# Designing a nanobody against TnpV

The target is the TnpV protein of Collinsella intestinalis, possibly just one domain of it.

Target sequence: MAKFVTSRPFSGVRQIKFEQLLETNPEWVAQVSERELEDYLYALEKRYQDRCHQLVEENWEKVLAADPTVQGTATAITVGETISARAREIAMSELLEA

Starting nanobody, numbered sequentially along the chain: EVQLVESGGGLVQPGGSLRLSCAASGFSVRHGNMAWFRQAPGKEREGVSGIILAGGSTYYADSVKGRFTISSDNAKNTVYLQMNSLRPEDTAVYYCARNPFDFSDTLDPDKYDYWGKGTLVTVSS

Modelled complex:
């Protein structure tokens, strides 16, 4: 199957999922309209973003409950980067299993 | 549900001041990246100021440095933009935006996932 080209190219997690669908379910990709594919991928992206947001919020709650003095320090930047990376990893794994 | 509601816009004379508020719900303003953008008629949306909330680092477009100050109030779950020494070219709709997990100091609108509806600021005699 040739690479799908839309009126706007996919990017980010939408592109990653699209490439996975081309490998795992090419018959479905060939049968759906461009609009249906776009709607599906944007819905998955929203779910991914909301899941990342949920994980980031939950983990910051735990960090600040354990030590509220982290807020506003250089350590908060490093902690936040770690939380964000883990959230993206978990949410990406869930996206690819959908 | 994440929601951002801007307020505080209005008509002001050149040299005047306004304070914009962005009331947040569905998340805490103790972390993430939040920014103000603006769009004047016939122009592209441009970044104004942002804050990396966990560390408190702030950043500004060159055109507003020294005149605008971004801040947050965790108790009210609100981010502010204090605008001083306003000029006619500051006239625009001002938008609040959020990226919950991007800690870079970017004013690229494509990096922000959540947006408010905007509040109009008019600077005119």
């Amino acid at each position: 199957m040739a690479k799908f080209v839309t009126s706007r190219p996919f990017s980010g997690v939408r592109q990653i999922k699209f490439e996975q669908l081309l490998e795992t379910n090419p018959e479905w990709v060939a049968q759906v309209s461009e609009r249906e594919l776009e709607d599906y991928l944007y819905a998955l992206e929203k779910r991914y973003q909301d899941r990342c947001h949920q994980l980031v919020e939950e983990n910051w709650e735990k960090v600040l409950a354990a030590d509220p003095t982290v807020q506003g320090t250089a350590t908060a930047i490093t902690v936040g980067e770690t939380i964000s990376a883990r959230a993206r990893e978990i949410a990406m794994s869930e996206l690819l299993e959908a | 549900e994440v929601q951002l509601v801007e307020s505080g816009g209005g008509l002001v004379q050149p040299g005047g001041s306004l304070r914009l508020s962005c009331a947040a719900s569905g998340f805490s303003v103790r972390h993430g990246n939040m920014a103000w953008f603006r769009q004047a008629p016939g122009k592209e949306r441009e970044g104004v100021s942002g804050i990396i909330l966990a560390g408190g680092s702030t950043y500004y477009a060159d055109s507003v440095k020294g005149r605008f100050t971004i801040s947050s109030d965790n108790a009210k779950n609100t981010v502010y933009l204090q605008m001083n020494s306003l000029r006619p070219e500051d006239t625009a709709v001002y938008y609040c935006a959020r990226n919950p997990f991007d800690f870079s100091d970017t004013l690229d609108p494509d990096k922000y996932d959540y947006w408010g509806k905007g509040t109009l600021v008019t600077v005119s005699s």

Every structure and binding effect described here is predicted by computation rather than measured.

## Design 1: Phe27Asp + Ala54Val

Q: The binder's Phe27, in CDR1, rests against the target's His53. Ala54, in CDR2, lies against target Trp60 and Ala76, and its backbone hydrogen-bonds to Gln71 and Gly72. What do aspartate and valine do here?

A: They are predicted to weaken binding, so the starting design stays. No reliable pose emerges. Branched valine may crowd Trp60, or aspartate may be repelled by nearby target acids.

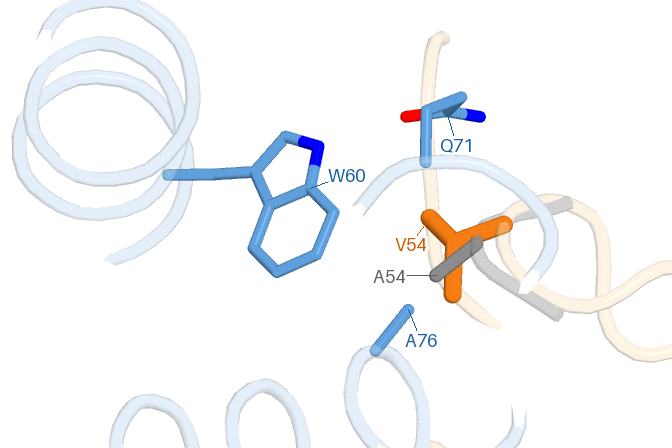
Ala54Val with target Trp60, Gln71 and Ala76; in close-ups, old side chains are gray, new ones orange and target residues blue. Throughout, dashed lines are the polar contacts of just the one model drawn; the text counts only contacts that most of the models share.

## Design 2: Ser28Thr + Ala54Gly

Q: The backbone of Ser28, in CDR1, hydrogen-bonds to the target's Glu57. What if it becomes threonine while Ala54 loses the methyl group beside target Trp60 and Ala76?

A: This is a poorer predicted binder, with no trustworthy placement on the target. Glycine may give up packing and loosen CDR2, though threonine could share the blame.

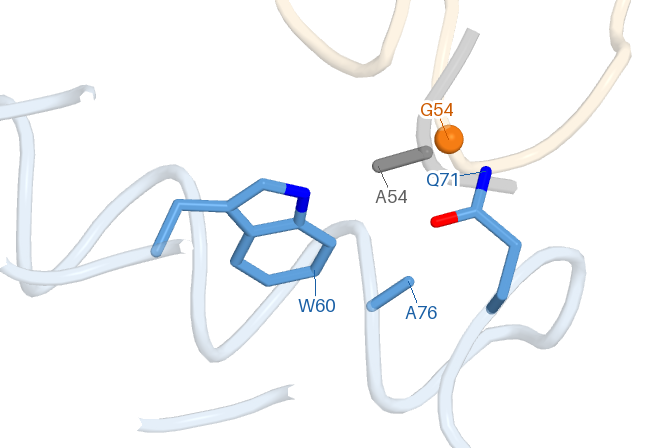
Ala54Gly with target Trp60, Gln71 and Ala76.

## Design 3: Arg30Asn + His31Phe

Q: In CDR1, Arg30 touches target Leu64 and Gln71, hydrogen-bonding to the latter through its backbone. His31 sits against target Val56, Glu57 and Trp60 and hydrogen-bonds to Glu57. How do asparagine and phenylalanine fare?

A: The pair is predicted to be harmful, and the pose becomes uncertain. Phenylalanine keeps a ring but cannot hydrogen-bond to Glu57, which may be part of the cost.

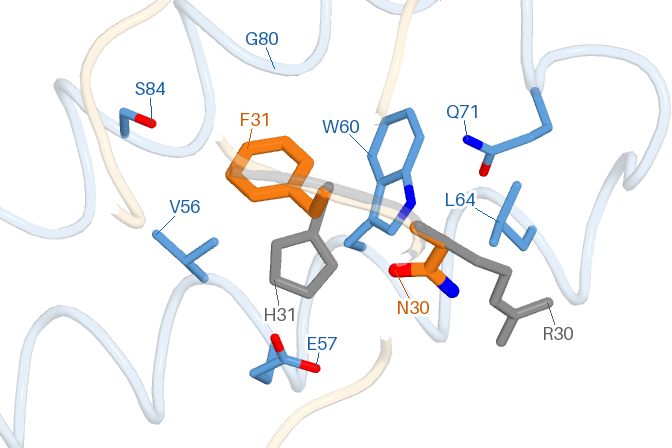
His31Phe and Arg30Asn with target Val56, Glu57, Trp60, Leu64 and Gln71.

## Design 4: Leu53Gln + Arg98Gly

Q: The binder's Leu53, in CDR2, makes a backbone hydrogen bond to target Gln71, while Arg98, in CDR3, leans on the target's His53. What follows from glutamine and glycine?

A: The design is predicted to bind more weakly and finds no convincing pose. Glutamine could keep a backbone bond, so suspicion falls more on glycine, which leaves no side chain to cover His53.

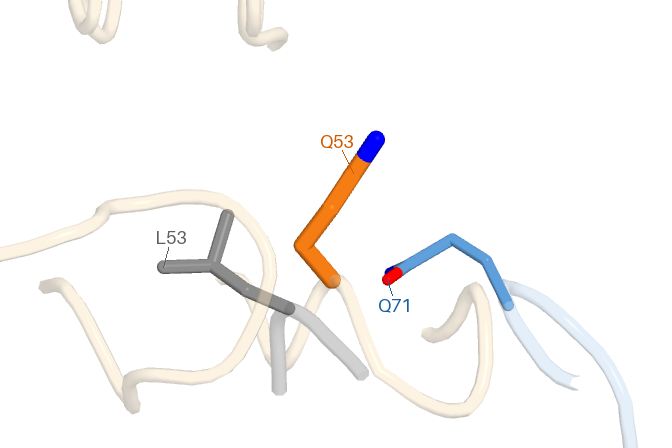
Leu53Gln with target Gln71.

## Design 5: Ile52Val + Leu53Asp + Tyr114Ser

Q: In CDR2, Ile52 grazes target Ile77 and Leu53's backbone bonds to target Gln71. Tyr114, in CDR3, hydrogen-bonds to target Asp50. What happens when all three shrink, one becoming acidic?

A: Predicted binding weakens, and the complex cannot be modelled reliably. Serine may be too short to reach Asp50, and aspartate adds negative charge against an acidic target.

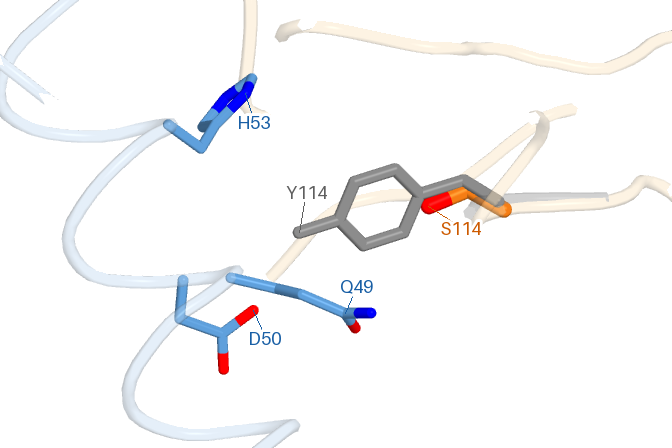
Tyr114Ser, laid onto the earlier pose, with target Gln49, Asp50 and His53.

## Design 6: Ser28Thr + His31Leu

Q: Both of these CDR1 residues hydrogen-bond to target Glu57, and His31 also contacts target Val56 and Trp60. What do threonine and leucine change?

A: They make a poorer predicted binder without a dependable pose, leaving the starting design as the best design so far. Like phenylalanine, leucine lacks histidine's polar atoms, which suggests that hydrophobic contact alone is insufficient here. Neither was tried by itself, however.

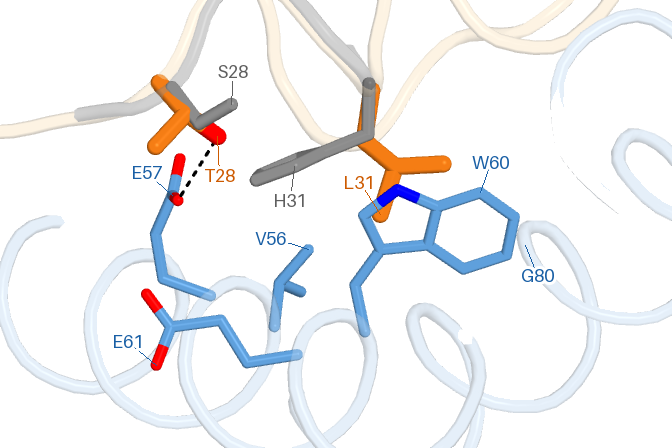
His31Leu and Ser28Thr with target Val56, Glu57 and Trp60.

## Design 7: Asp102Phe + Lys111Glu + Asp113Phe

Q: In CDR3, Asp102 and Lys111 have no lasting target contact, and Asp113 touches target Gln49. What comes of two aromatic rings and a charge reversal?

A: This design is predicted to bind much more tightly, and all three mutations carry forward. Phe102 nestles against target Val56, Trp60, Gly80 and Glu81, with a backbone hydrogen bond to Ser84. Phe113 contacts target Gln49 and Cys52, while Glu111 makes no steady contact. The binder's Arg98 and Tyr114 gain hydrogen bonds, and a few CDR1 and CDR2 contacts lapse.

The rings probably bury nonpolar helix surface that suited aspartate poorly, with side-chain-free Gly80 leaving room for Phe102. Each mutation's share is unknown.

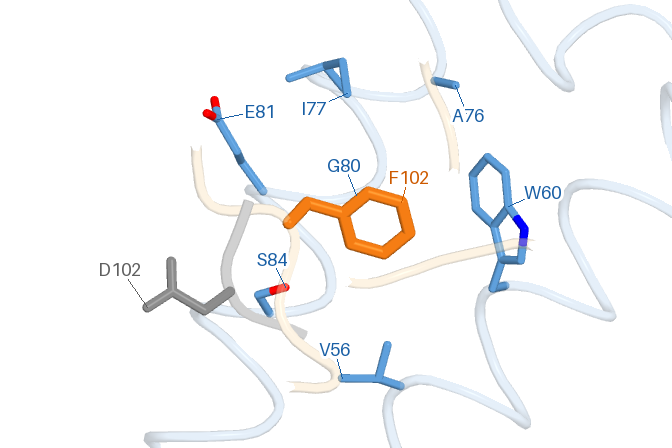
Asp102Phe, with the old binder laid onto the new pose, beside target Val56, Trp60, Gly80, Glu81 and Ser84.

## Design 8: Ser28Ala + Arg98Lys + Tyr114Leu

Q: Ser28 now only brushes target Glu57. Arg98 and Tyr114 flank target His53, with Arg98 hydrogen-bonding to it and Tyr114 to target Gln49 and Asp50. How do alanine, lysine and leucine compare?

A: They are predicted to be very harmful, and no credible pose remains. Lysine keeps the charge but lacks arginine's flat end, and leucine lacks tyrosine's ring and hydroxyl. His53 may need broad, flat neighbors.

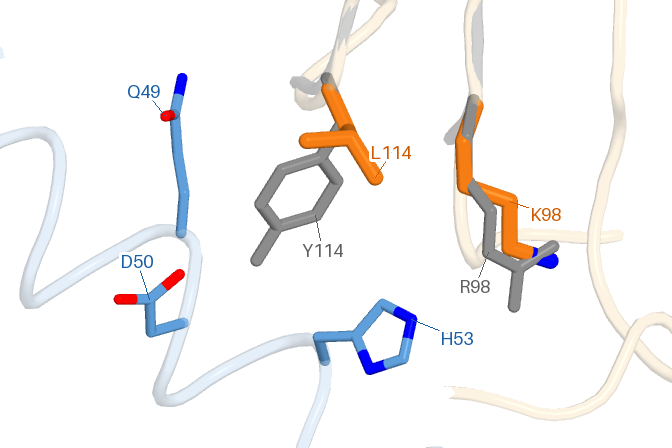
Tyr114Leu and Arg98Lys, laid onto the earlier pose, with target Gln49, Asp50 and His53.

## Design 9: Arg30Tyr + Phe101Leu + Tyr114Phe

Q: Arg30 now forms a salt bridge with target Glu61. Phe101, in CDR3, covers target Cys52, Val56, Ser84 and Arg88, and Tyr114 bonds to target Gln49 and Asp50. What do tyrosine, leucine and phenylalanine bring?

A: The result is a poorer predicted binder, so Design 7 stands. Tyr30 trades the salt bridge for contact with target Leu64 and Gln71. Leu101 no longer reaches Val56, Phe114 only rests on target His53, and Arg98 loses its bond to His53. Thinner packing and the missing hydroxyl are plausible causes.

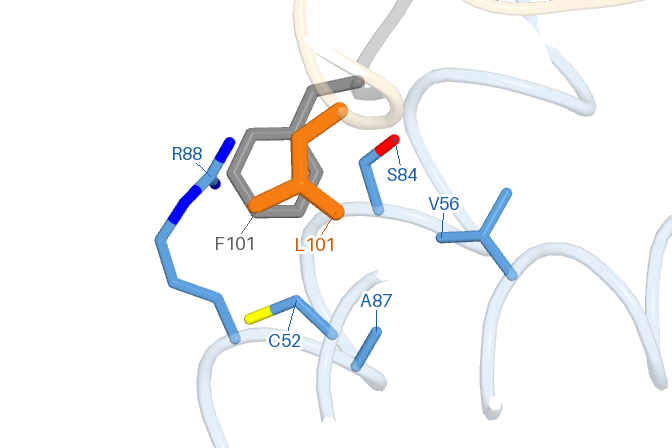
Phe101Leu with target Cys52, Val56, Ser84 and Arg88.

## Design 10: Arg30Ser + Phe103Val

Q: Arg30 pairs with target Glu61 and bonds through its backbone to target Gln71. Phe103, in CDR3, lies against target Arg88. What if both become smaller?

A: The mutations are predicted to strengthen binding, making this the best design so far. Ser30 merely skims Gln71, and Val103 lightly touches target Ile77 and Glu81. Arg98 swaps its hydrogen bond to target His53 for a salt bridge with Glu57, and Ala54 loses its bond to target Gly72. These contacts do not readily explain the gain, but the Glu61 bridge appears dispensable.

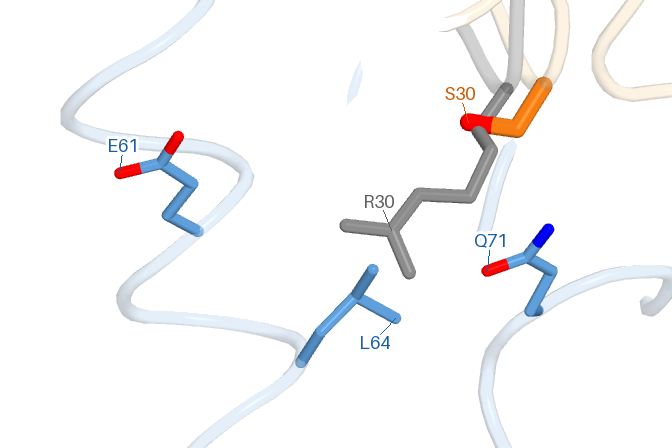
Arg30Ser with target Glu61, Leu64 and Gln71.

## Design 11: Phe27Ser + Arg98Trp

Q: Phe27 now has only glancing contact with target His53 and Glu57, and Arg98 is salt-bridged to Glu57. What is the effect of serine and tryptophan?

A: This is a better predicted binder, and both mutations are kept. Ser27 has no stable contact, while Trp98 lies against His53. Asp110, in CDR3, gains hydrogen bonds to the target loop at Ser11 and Gly12. Tyr114 loses its bonds to target Gln49 and Asp50, and framework Val2 leaves His53.

Tryptophan's broad ring may cover His53 better than glycine or lysine could, with the smaller residue 27 perhaps making room.

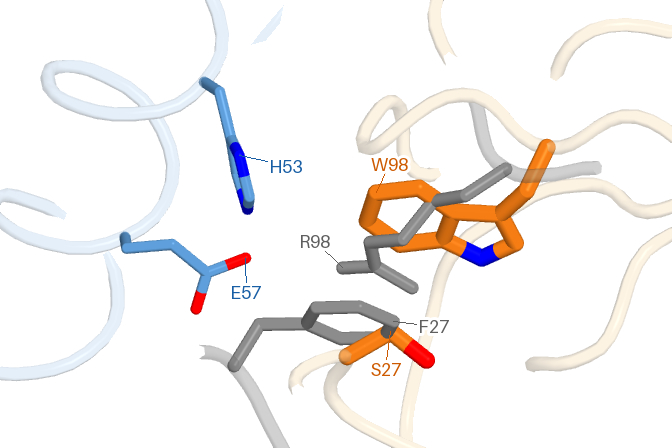
Arg98Trp and Phe27Ser with target His53 and Glu57.

## Design 12: Phe102Leu + Phe113Leu + Tyr114Glu

Q: Phe102 sits against target Val56, Trp60 and Gly80, and Phe113 against target Gln49 and Cys52. Tyr114 now touches and hydrogen-bonds to target His53. How do two leucines and a glutamate perform?

A: The design is predicted to bind far more weakly and has no reliable pose. Losing three rings probably strips away much of the packing, and Glu114 may be repelled by target Asp50.

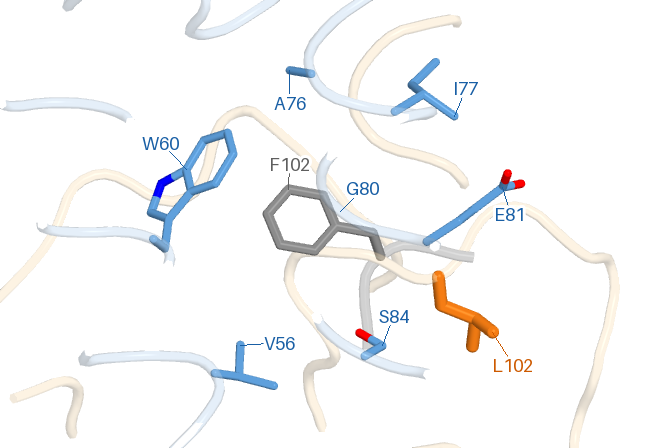
Phe102Leu with target Val56, Trp60, Gly80 and Ser84.

## Design 13: Gly55Arg + Phe102Leu

Q: Gly55, in CDR2, has no persistent target contact. What if it becomes arginine while leucine replaces Phe102 beside target Val56, Trp60 and Gly80?

A: The pair is predicted to weaken binding sharply, leaving the placement unresolved. Leucine may fill the space by Trp60 poorly, although replacing glycine could also strain CDR2.

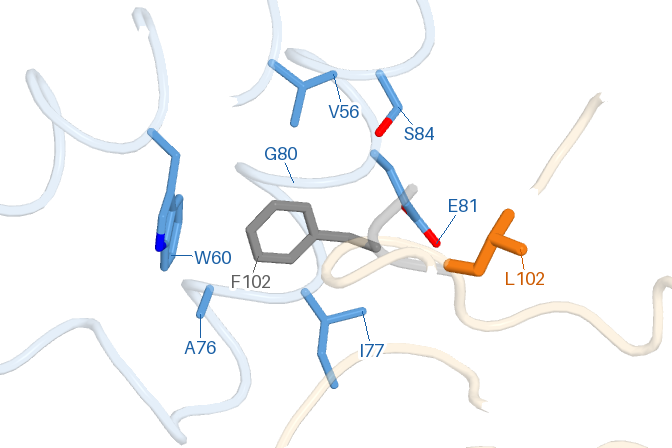
Phe102Leu with target Val56, Trp60, Ile77 and Gly80.

## Design 14: Pro100Tyr + Val103Leu + Asp110Arg

Q: In CDR3, Pro100 touches target His53 and Val103 touches target Glu81. Asp110 bonds to target Ser11 and Gly12 and forms a salt bridge with Arg14, though it also lies near Glu45. What do larger side chains do?

A: A much poorer predicted binder results, with no convincing pose. Arg110 might suit Glu45 but would face Arg14's like charge. Replacing rigid proline with bulky tyrosine may also disturb the loop that presents Phe101 and Phe102.

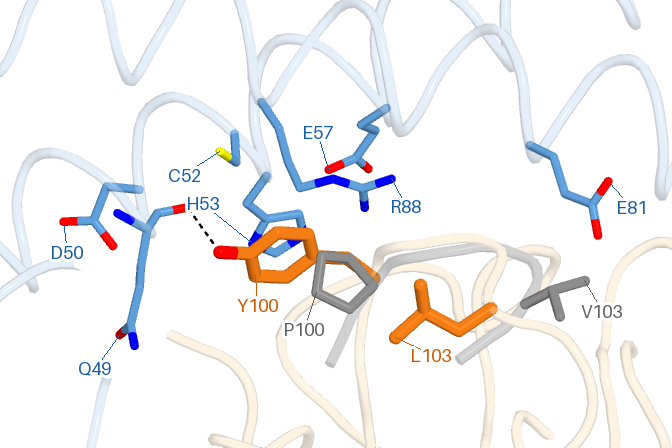
Pro100Tyr and Val103Leu with target Gln49, His53, Glu81 and Arg88.

## Design 15: Ser30Asn + Phe102Leu

Q: Ser30 makes faint contact with target Trp60 and Gln71, while Phe102 packs against target Val56, Trp60 and Gly80. How do asparagine and leucine fare together?

A: They are predicted to be strongly harmful. The pose shifts, and although Asn30 gains backbone hydrogen bonds to Trp60 and Gln71, Leu102 holds no steady contact. His31 loses its bond to target Glu57, which Ser27 takes up, and Asp110 leaves target Ser11. Phe102Leu is common to three much poorer designs, suggesting that the ring anchors the pose.

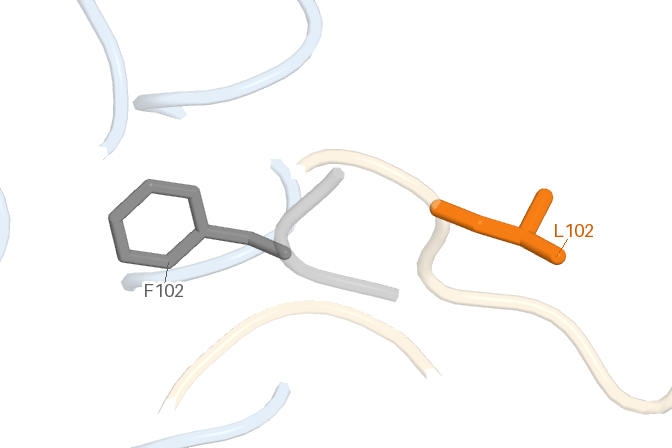
Phe102Leu, with the old binder laid onto the new pose and no target residues drawn.

## Design 16: Ser28Lys + Phe102Ser + Tyr114His

Q: Ser28 grazes target Glu57, Phe102 occupies the patch by target Trp60, and Tyr114 bonds to target His53. What follows from lysine, serine and histidine?

A: Predicted binding falls steeply, and no dependable pose is found. Lysine could in principle pair with Glu57, and histidine can still hydrogen-bond, but small, polar serine probably leaves Phe102's nonpolar patch uncovered.

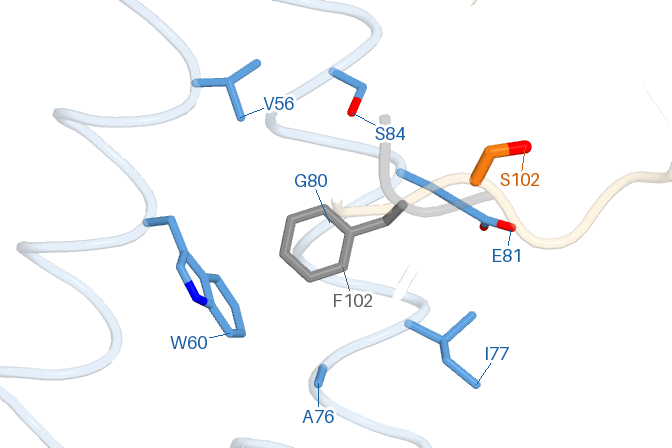
Phe102Ser with target Val56, Trp60, Gly80 and Ser84.

## The final design

Design 11 is the best overall, carrying Phe27Ser + Arg30Ser + Arg98Trp + Asp102Phe + Phe103Val + Lys111Glu + Asp113Phe. It is predicted to bind much more tightly than the starting design, and its interface is modelled with confidence.

Final sequence: EVQLVESGGGLVQPGGSLRLSCAASGSSVSHGNMAWFRQAPGKEREGVSGIILAGGSTYYADSVKGRFTISSDNAKNTVYLQMNSLRPEDTAVYYCAWNPFFVSDTLDPDEYFYWGKGTLVTVSS

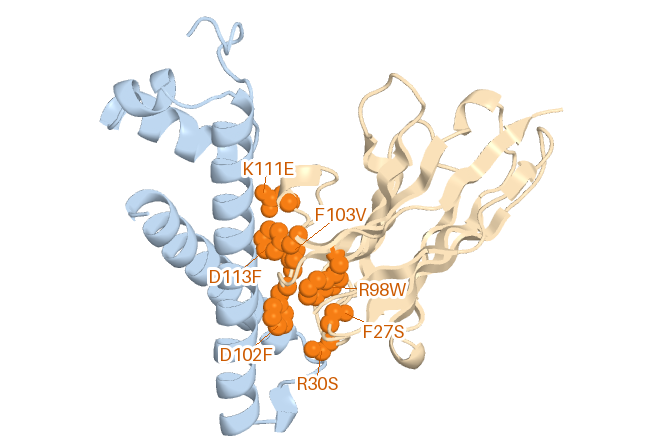
The final complex, with the target pale blue, the binder pale orange and the side chains that differ from the start as orange spheres.

## What this target wants from a binder

The predictions favor an aromatic CDR3 spread across the target's helices. The strongest case is for Phe102 against target Val56, Trp60 and Gly80. Phe101 covers target Cys52, Val56, Ser84 and Arg88, and Phe113 meets target Gln49 and Cys52. Trp98, Pro100 and Tyr114 surround target His53.

Around this core, the predictions favor polar partners: His31 for target Glu57, Asp110 for target Ser11, Gly12 and Arg14, and Glu111, which in the final model forms a salt bridge with target Arg88. Small residues serve at binder positions 27, 30 and 103, and Ala54 outperforms the designs carrying valine or glycine there.

Since mutations always came in groups, these preferences are inferences. The predictions argue against smaller side chains in place of the rings at binder positions 101, 102 and 113, against replacing Tyr114 or Pro100, against a nonpolar residue at 31, and against a positive charge at 110.